Student: The target is a KTSC domain-containing protein from Bacillaceae: MTNRSDHVAGATINSVSYDEKTYTLYVKFDNNVTHIFHDIPSHIYVALSSQTVDDREQYYEEKLKGQFRSQIIDPNS

The starting nanobody, numbered sequentially, is: QVQLVESGGALVQPGGSLRLSCAASGFISKDDYLRWYRQAPGKEREWVAGMNVRISSTSYEDSVKGRFTISRDDARNTVYLQMNSLKPEDTAVYYCNVLSYLDYWGQGTQVTVSS

The predicted pose of the binder on its target:
């Protein structure tokens, strides 16, 4: 798998990972901020990690942000 | 197609309690996430509470923590919202939502908290 980005930094999603045993979704942004979401059903991860959505950032804002128990890890705070 | 019907909304005095029900016509899968939202006049719809069906974990918006409880009756395919210590700012239309591969929404039930 080749990971390439033609875009320079900003608050865009860099990577998404999911722990199926704990139902925990990790959304890491290009600025190294990580949003951790708890109790996430797996189909949310499937949607974010596949090509089924045209705009991952819009999906994040509409389906995730403020709608699940979550925490933010900001290495610069 | 899944249909959701909310009920239990009423006029209550501040400090009172209500239990809202959300009856689903279709099957709620263990992979679904159950939610309650509310919309006050002139405001955007906002998330209130959620539940992961598989693990029965719950979460709540800060202003309702300790006052509201989401629960589920598996046998009756029904989701509940128990609302205690109601305040005037809780006045809204309350919507049940099932997050599956598609979002399913009910028509809403009106809760009014007024003396």
């Amino acid at each position: 798998m080749t990971n390439r980005s033609d875009h320079v930094a900003g608050a865009t999603i860099n990577s998404v990972s999911y722990d199926e045993k704990t139902y925990t979704l990790y959304v890491k942004f290009d600025n190294n901020v990580t949003h951790i979401f708890h109790d996430i059903p797996s189909h949310i991860y499937v949607a974010l990690s596949s090509q089924t959505v045209d705009d991952r950032e819009q999906y994040y804002e509409e389906k995730l942000k403020g709608q699940f128990r979550s925490q933010i890890i900001d290495p610069n705070s | 197609q899944v249909q959701l019907v909310e009920s239990g909304g009423a006029l209550v005095q501040p400090g009172g309690s209500l239990r809202l029900s959300c009856a689903a016509s279709g099957f709620i899968s263990k992979d679904d996430y159950l939610r309650w939202y509310r919309q006050a006049p002139g405001k955007e719809r906002e998330w209130v509470a959620g539940m992961n069906v598989r693990i029965s974990s719950t979460s709540y918006e800060d202003s309702v923590k300790g006052r509201f409880t989401i629960s589920r009756d598996d046998a009756r395919n029904t989701v509940y919202l128990q609302m205690n210590s109601l305040k005037p700012e809780d006045t809204a239309v309350y919507y049940c939502n099932v997050l599956s591969y598609l979002d399913y929404w009910g028509q809403g039930t009106q809760v009014t908290v007024s003396s």

Tutor: Every structure and binding change here is a computational prediction, not an observation.

Student: What does L99V do? In the binder's CDR3, L99 lies against the target's I44, and its backbone hydrogen-bonds to H43.

Tutor: The mutant is a much poorer predicted binder, with no reliable placement on the target. Valine branches right beside the backbone, which may suit this loop badly.

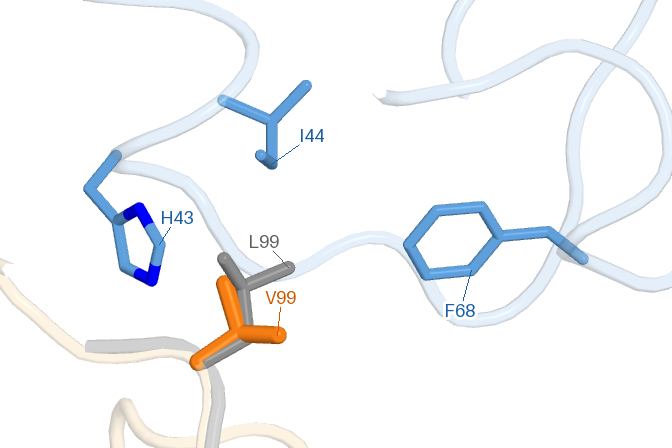
L99V overlaid on the parent's pose near H43, I44 and F68, with the old side chain gray, the new one orange and target residues blue. Throughout, dashed lines are the polar contacts of just the one model drawn; the text counts only contacts that most of the models share.

Student: And Y33E+N52R+R54V+S100Y? In CDR1, Y33 rests on the target's P41 and F68. In CDR2, N52 hydrogen-bonds to the target's D39 backbone and R54 meets Y23, while S100 grazes H43.

Tutor: This too is a far poorer predicted binder, and its position is uncertain. Putting a charge against nonpolar P41 and F68 could be costly, though four changes share the blame.

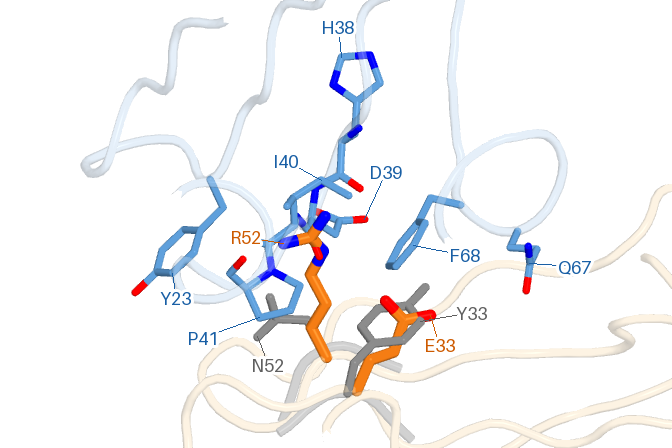
N52R and Y33E overlaid on the parent's pose near D39, P41 and F68.

Student: What about N52F+S59N+L99F+Y101F? Besides N52 and L99, it replaces S59, which just reaches the target's R69, and Y101, which leans on H43.

Tutor: That gives a much better predicted binder, which becomes the parent. F52 spreads over the target's Y23, D39, I40 and P41. N59 lies against Q67 and F68 and hydrogen-bonds to R69's backbone. F99 keeps the backbone bond and covers H43, I44 and K63, while F101 only brushes H43. The binder's D31 also gains hydrogen bonds to the target's S42. Broader aromatic packing and added polar anchors probably help, but no mutation can take sole credit.

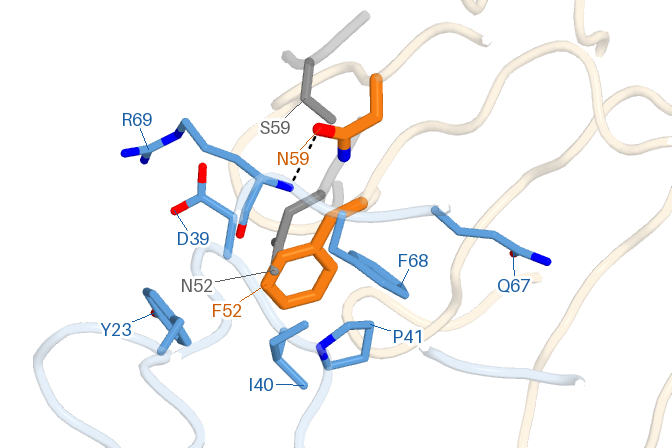
N52F and S59N with the target's Y23, D39, P41, Q67 and R69.

Student: How does D31M+Y33F+F99Q+F101T fare? It alters D31, F99 and F101 around the target's S42 and H43, plus Y33, now hydrogen-bonded to the target's Q67 backbone.

Tutor: It is a much poorer predicted binder, without a dependable pose. Removing polar groups at 31 and 33 and the ring at 99 may weaken several anchors together.

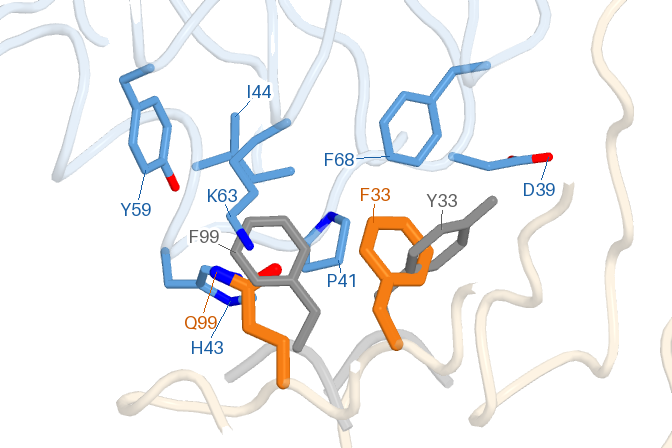
Y33F and F99Q near the target's P41, H43, I44 and F68.

Student: What happens with I55L alone? I55 sits in CDR2 against the target's Y23 and D39.

Tutor: We get a better predicted binder and a new parent. L55 touches the same residues, so its shape may simply fit better. Elsewhere, D31's backbone gains a hydrogen bond to the target's H43, and Y33 leaves P41.

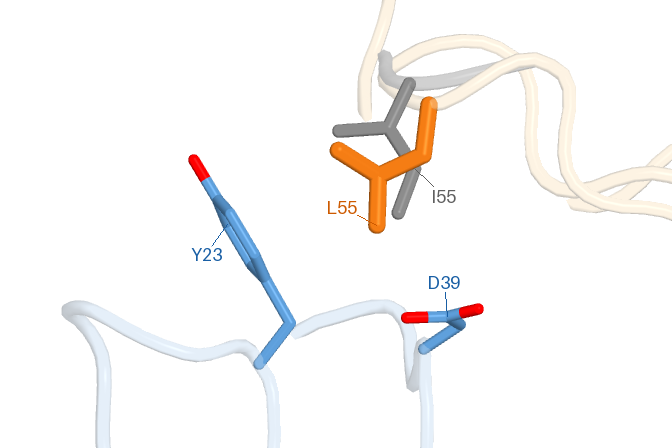
I55L beside the target's Y23 and D39.

Student: Take V53A+S56G+S100Y. V53 and S56 in CDR2 make no lasting target contact, and S100 skims the target's H43.

Tutor: The result is a far poorer predicted binder. Y100 settles against H43 and F101 reaches the target's V46, but D31 loses its bonds to S42. The CDR2 changes might disturb that loop, though this mutant cannot separate the causes.

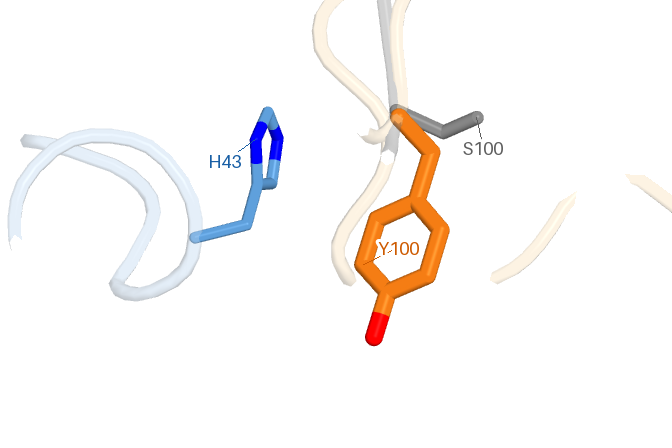
S100Y beside the target's H43.

Student: And R54A+L55I+S56G+N59S? R54 and L55 lie on the target's Y23, S56 has no steady partner, and N59 bonds to the target's Q67 and R69 backbones.

Tutor: Here is another much poorer predicted binder. A54 hardly reaches Y23, S59 loses steady contact, and the binder's Y33 and R35 both lose hydrogen bonds to Q67. Shorter side chains seem to loosen both patches.

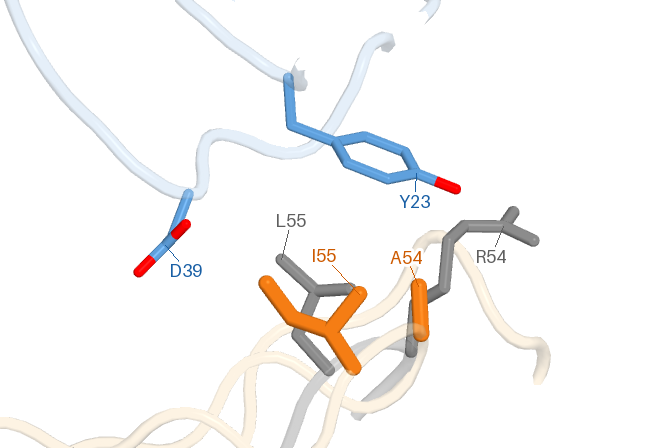
L55I and R54A near the target's Y23 and D39.

Student: What of F52N+V53A+L55I+N59S? It restores three starting residues where the parent meets the target's Y23 to P41 patch and Q67 loop, and trims the noncontacting V53.

Tutor: It makes a far poorer predicted binder with no trustworthy pose. Giving up F52's broad face and N59's hydrogen bonds is a plausible cause, though not an isolated one.

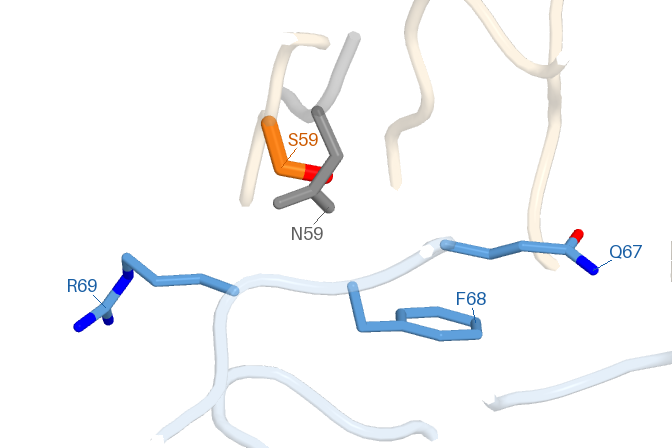
N59S near the target's Q67, F68 and R69.

Student: How about Y33L+R54Y+S57R? Y33 contacts the target's Q67 and F68, R54 contacts Y23, and S57 in CDR2 hydrogen-bonds to D39.

Tutor: This mutant cannot be placed reliably and is a much poorer predicted binder. Leucine lacks tyrosine's hydroxyl, and arginine may be too large at 57 despite complementing D39's charge.

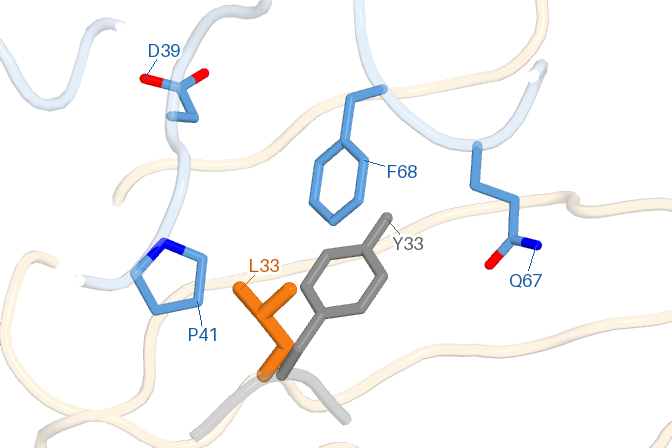
Y33L near the target's P41, Q67 and F68.

Student: And D31L+Y33F+N59W? All three original residues make hydrogen bonds, D31 to the target's S42 and H43, the others to its Q67 loop.

Tutor: Again the mutant is a far poorer predicted binder, its pose unresolved. Greasier side chains probably cannot replace those bonds, and tryptophan may crowd the loop.

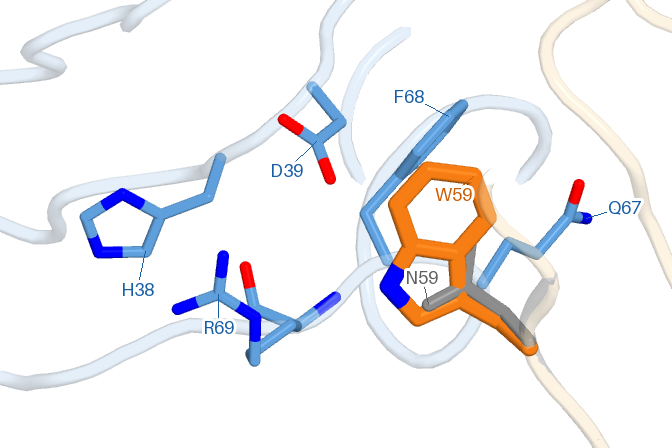
N59W overlaid on the parent's pose near Q67, F68 and R69.

Student: What does D31S+Y33E+R54M+F99L do? The original residues touch the target's S42, F68, Y23 and I44, respectively.

Tutor: It yields a much poorer predicted binder with no convincing pose. Two aromatic contacts go at once, and glutamate again looks ill suited to a nonpolar neighbor.

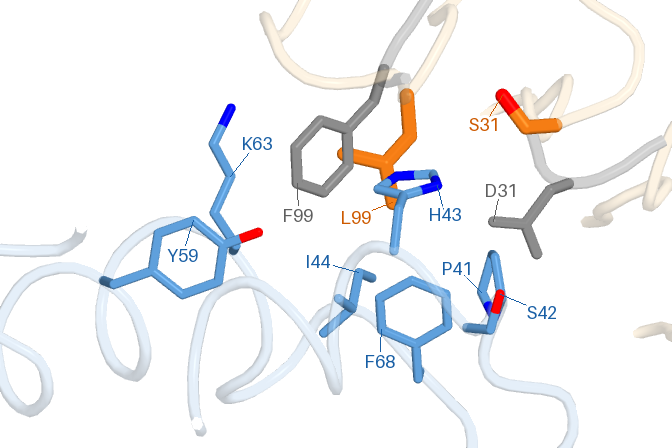
D31S and F99L near the target's S42, H43, I44 and K63.

Student: Consider R35K+S57F+N59H+S100I. R35 in CDR1 hydrogen-bonds to the target's Q67, though it sits near the like-charged K63. S57 bonds to D39, N59 to the Q67 loop, and S100 grazes H43.

Tutor: That is a far poorer predicted binder, also lacking a clear pose. Lysine and histidine can form hydrogen bonds, but perhaps not with the required geometry, and phenylalanine may overfill position 57.

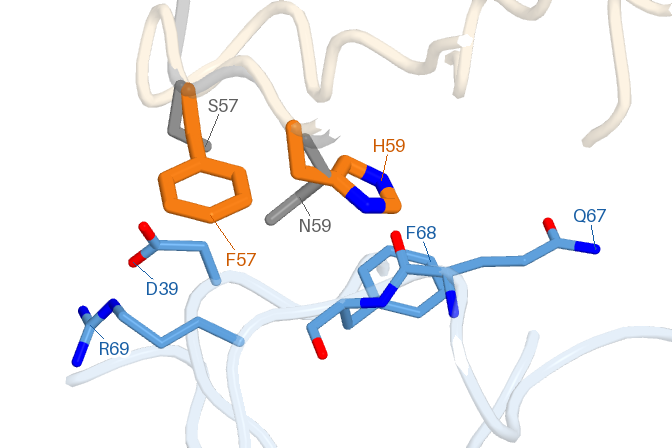
N59H and S57F overlaid on the parent's pose near D39, Q67 and R69.

Student: What about V53A by itself? V53 has no persistent contact with the target.

Tutor: This one change makes a much poorer predicted binder. A53 has no steady contact either, yet D31 loses its hold on the target's P41 and S42. Direct contacts don't explain it; valine may support the binder's loop shapes. It could also account for the earlier setbacks containing V53A.

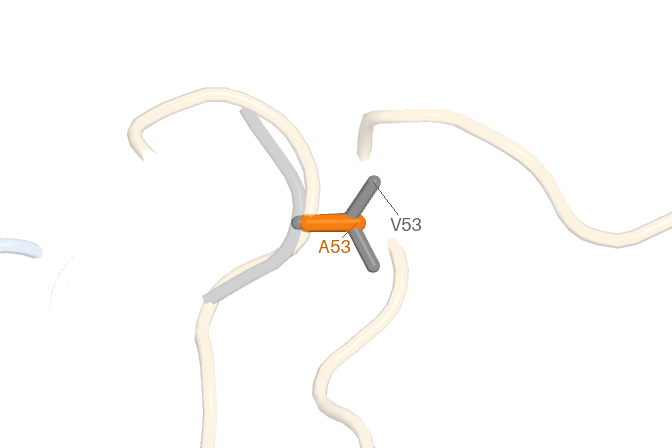
V53A, with no target residue close enough to be drawn.

Student: And F52I+R54D+S100T? F52 covers the target's Y23 and D39 through P41, R54 meets Y23, and S100 brushes H43.

Tutor: A far poorer predicted binder results, with an uncertain pose. Isoleucine lacks the ring's breadth, and aspartate may be repelled by the target's nearby D39.

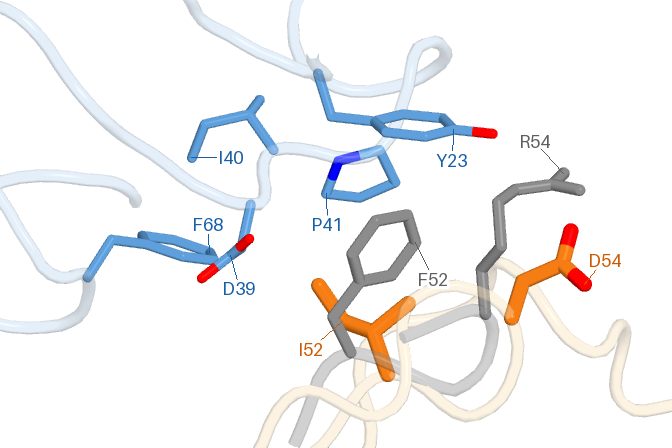
F52I and R54D near the target's Y23, D39 and P41.

Student: How does D32A+S56G+S100Y fare? D32 in CDR1 and S56 have no steady partners, and S100 just touches the target's H43.

Tutor: It is a better predicted binder, and the parent from here. Y100 lies against the target's H43 and A32 grazes it. F101 adds a backbone bond to H43, F99 reaches Y59, and Y33 regains P41. Closer packing around H43 may explain the gain. D31 loses its S42 bonds here too, so they appear dispensable. S56G and S100Y fared badly alongside V53A, which shows how one mutation can mask its companions.

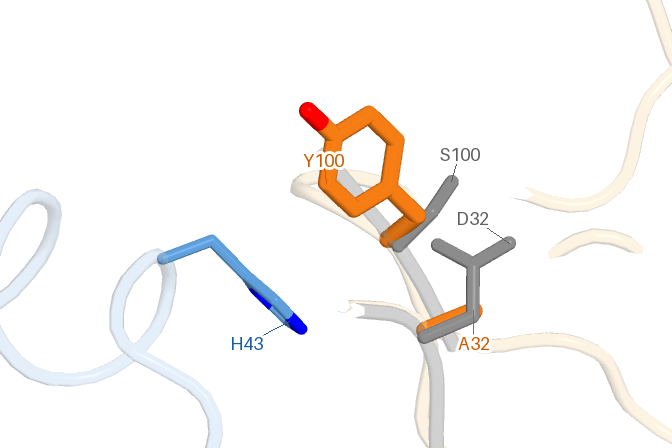
S100Y and D32A beside the target's H43.

Student: What about D31N+Y33D+F52W+R54T? D31's backbone bonds to the target's H43, Y33 and F52 both rest on P41, and R54 on Y23.

Tutor: The mutant is a much poorer predicted binder and has no credible pose. Aspartate removes Y33's ring, and tryptophan may be too bulky at 52.

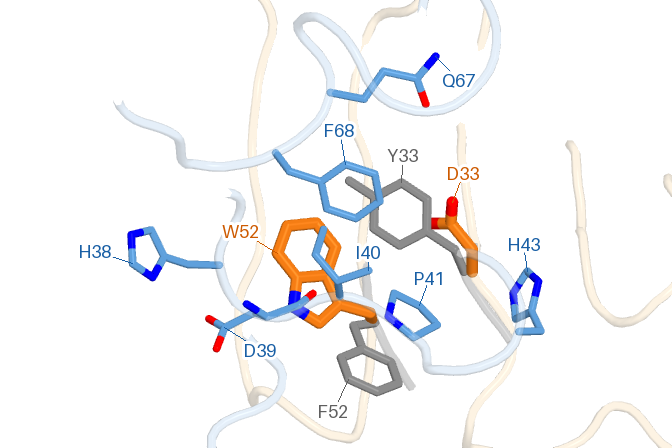
F52W and Y33D overlaid on the parent's pose near D39, P41 and F68.

Student: And F52V+R54M+L55F? All three original residues touch the target's Y23, and F52 and L55 also touch D39.

Tutor: It comes out a far poorer predicted binder. M54 and F55 keep their partners, but V52 reaches only the target's P41 and F68, and N59 loses its bond to Q67. The smaller residue at 52 probably leaves that patch underfilled.

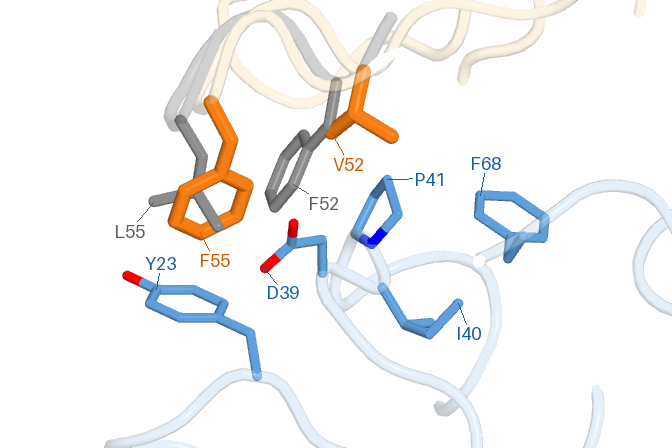
F52V and L55F near the target's Y23, D39, P41 and F68.

Student: What happens with L55F+F99S+Y100F? L55 meets the target's Y23 and D39, F99 spans H43, I44, Y59 and K63, and Y100 leans on H43.

Tutor: This is a poorer predicted binder, by a smaller margin. F100 still contacts H43, but S99 keeps only the backbone bond and F55 only Y23. The binder's Y33 and Y37 lose bonds to Q67. New bonds from R35 and R54 apparently fail to offset these losses.

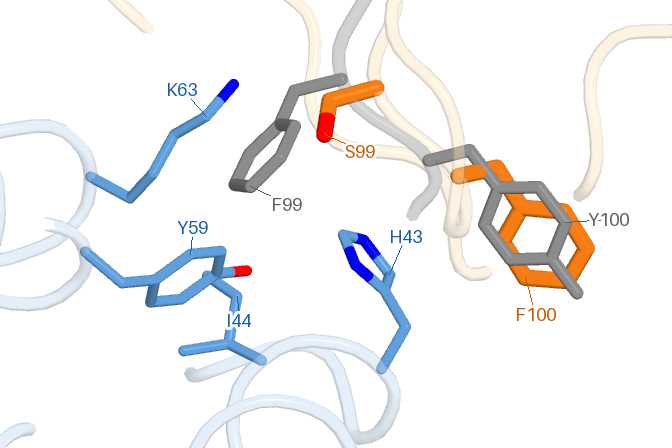
F99S and Y100F near the target's H43, I44, Y59 and K63.

Student: And D31K+A32D+F99L+Y100S? All four original residues touch the target's H43, A32 only lightly.

Tutor: They produce a much poorer predicted binder. K31 lies against H43 and D32 hydrogen-bonds to it, but L99 retains only I44, S100 hardly reaches H43, and F101 loses its backbone bond. One new polar contact seems a poor trade for two rings.

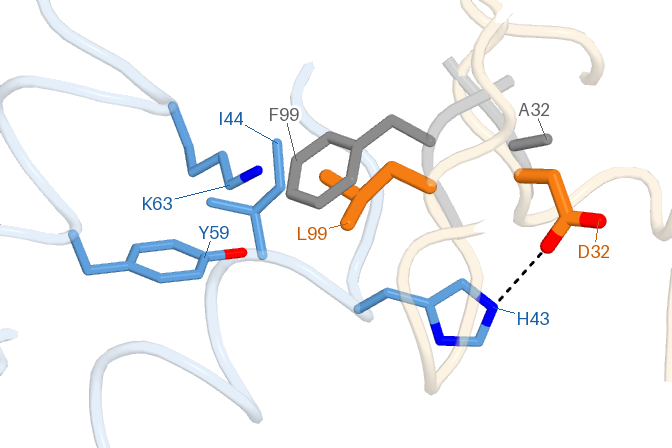
F99L and A32D near the target's H43, I44, Y59 and K63.

Student: Which design is best overall?

Tutor: The one carrying D32A+N52F+I55L+S56G+S59N+L99F+S100Y+Y101F, a far better predicted binder than the start, with a confidently modelled interface: QVQLVESGGALVQPGGSLRLSCAASGFISKDAYLRWYRQAPGKEREWVAGMFVRLGSTNYEDSVKGRFTISRDDARNTVYLQMNSLKPEDTAVYYCNVFYFLDYWGQGTQVTVSS

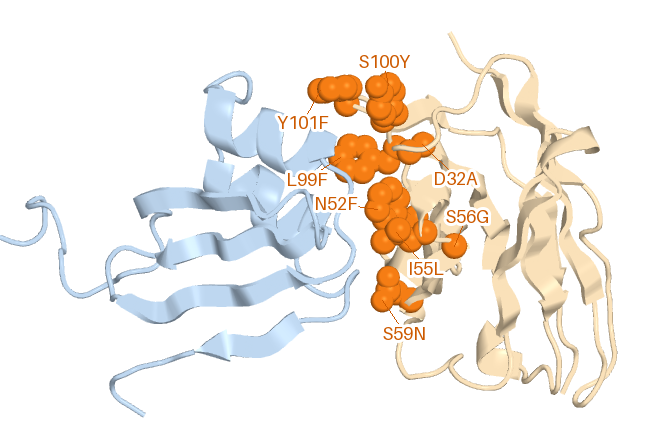
The final complex, with the target pale blue, the binder pale orange and side chains that differ from the start as orange spheres.

Student: So what does this target want from a binder?

Tutor: The predictions favor aromatic residues at binder positions 99 to 101 around the target's H43 helix, with backbone hydrogen bonds to H43 and a salt bridge from the binder's D103 to K63. Over the target's Y23 and D39 to P41, they favor phenylalanine at 52 and leucine at 55, flanked by R54 and a small S57. The target's Q67 loop takes hydrogen bonds from Y33, R35, N59 and framework Y37, with framework W47 packed against it.

They disfavor valine at 99 and alanine at 53, even though V53 makes no steady target contact. Less certainly, since these changes came in groups, they argue against replacing Y33, especially with an acid, shrinking 52 or 99, and putting bulky residues at 57 or 59.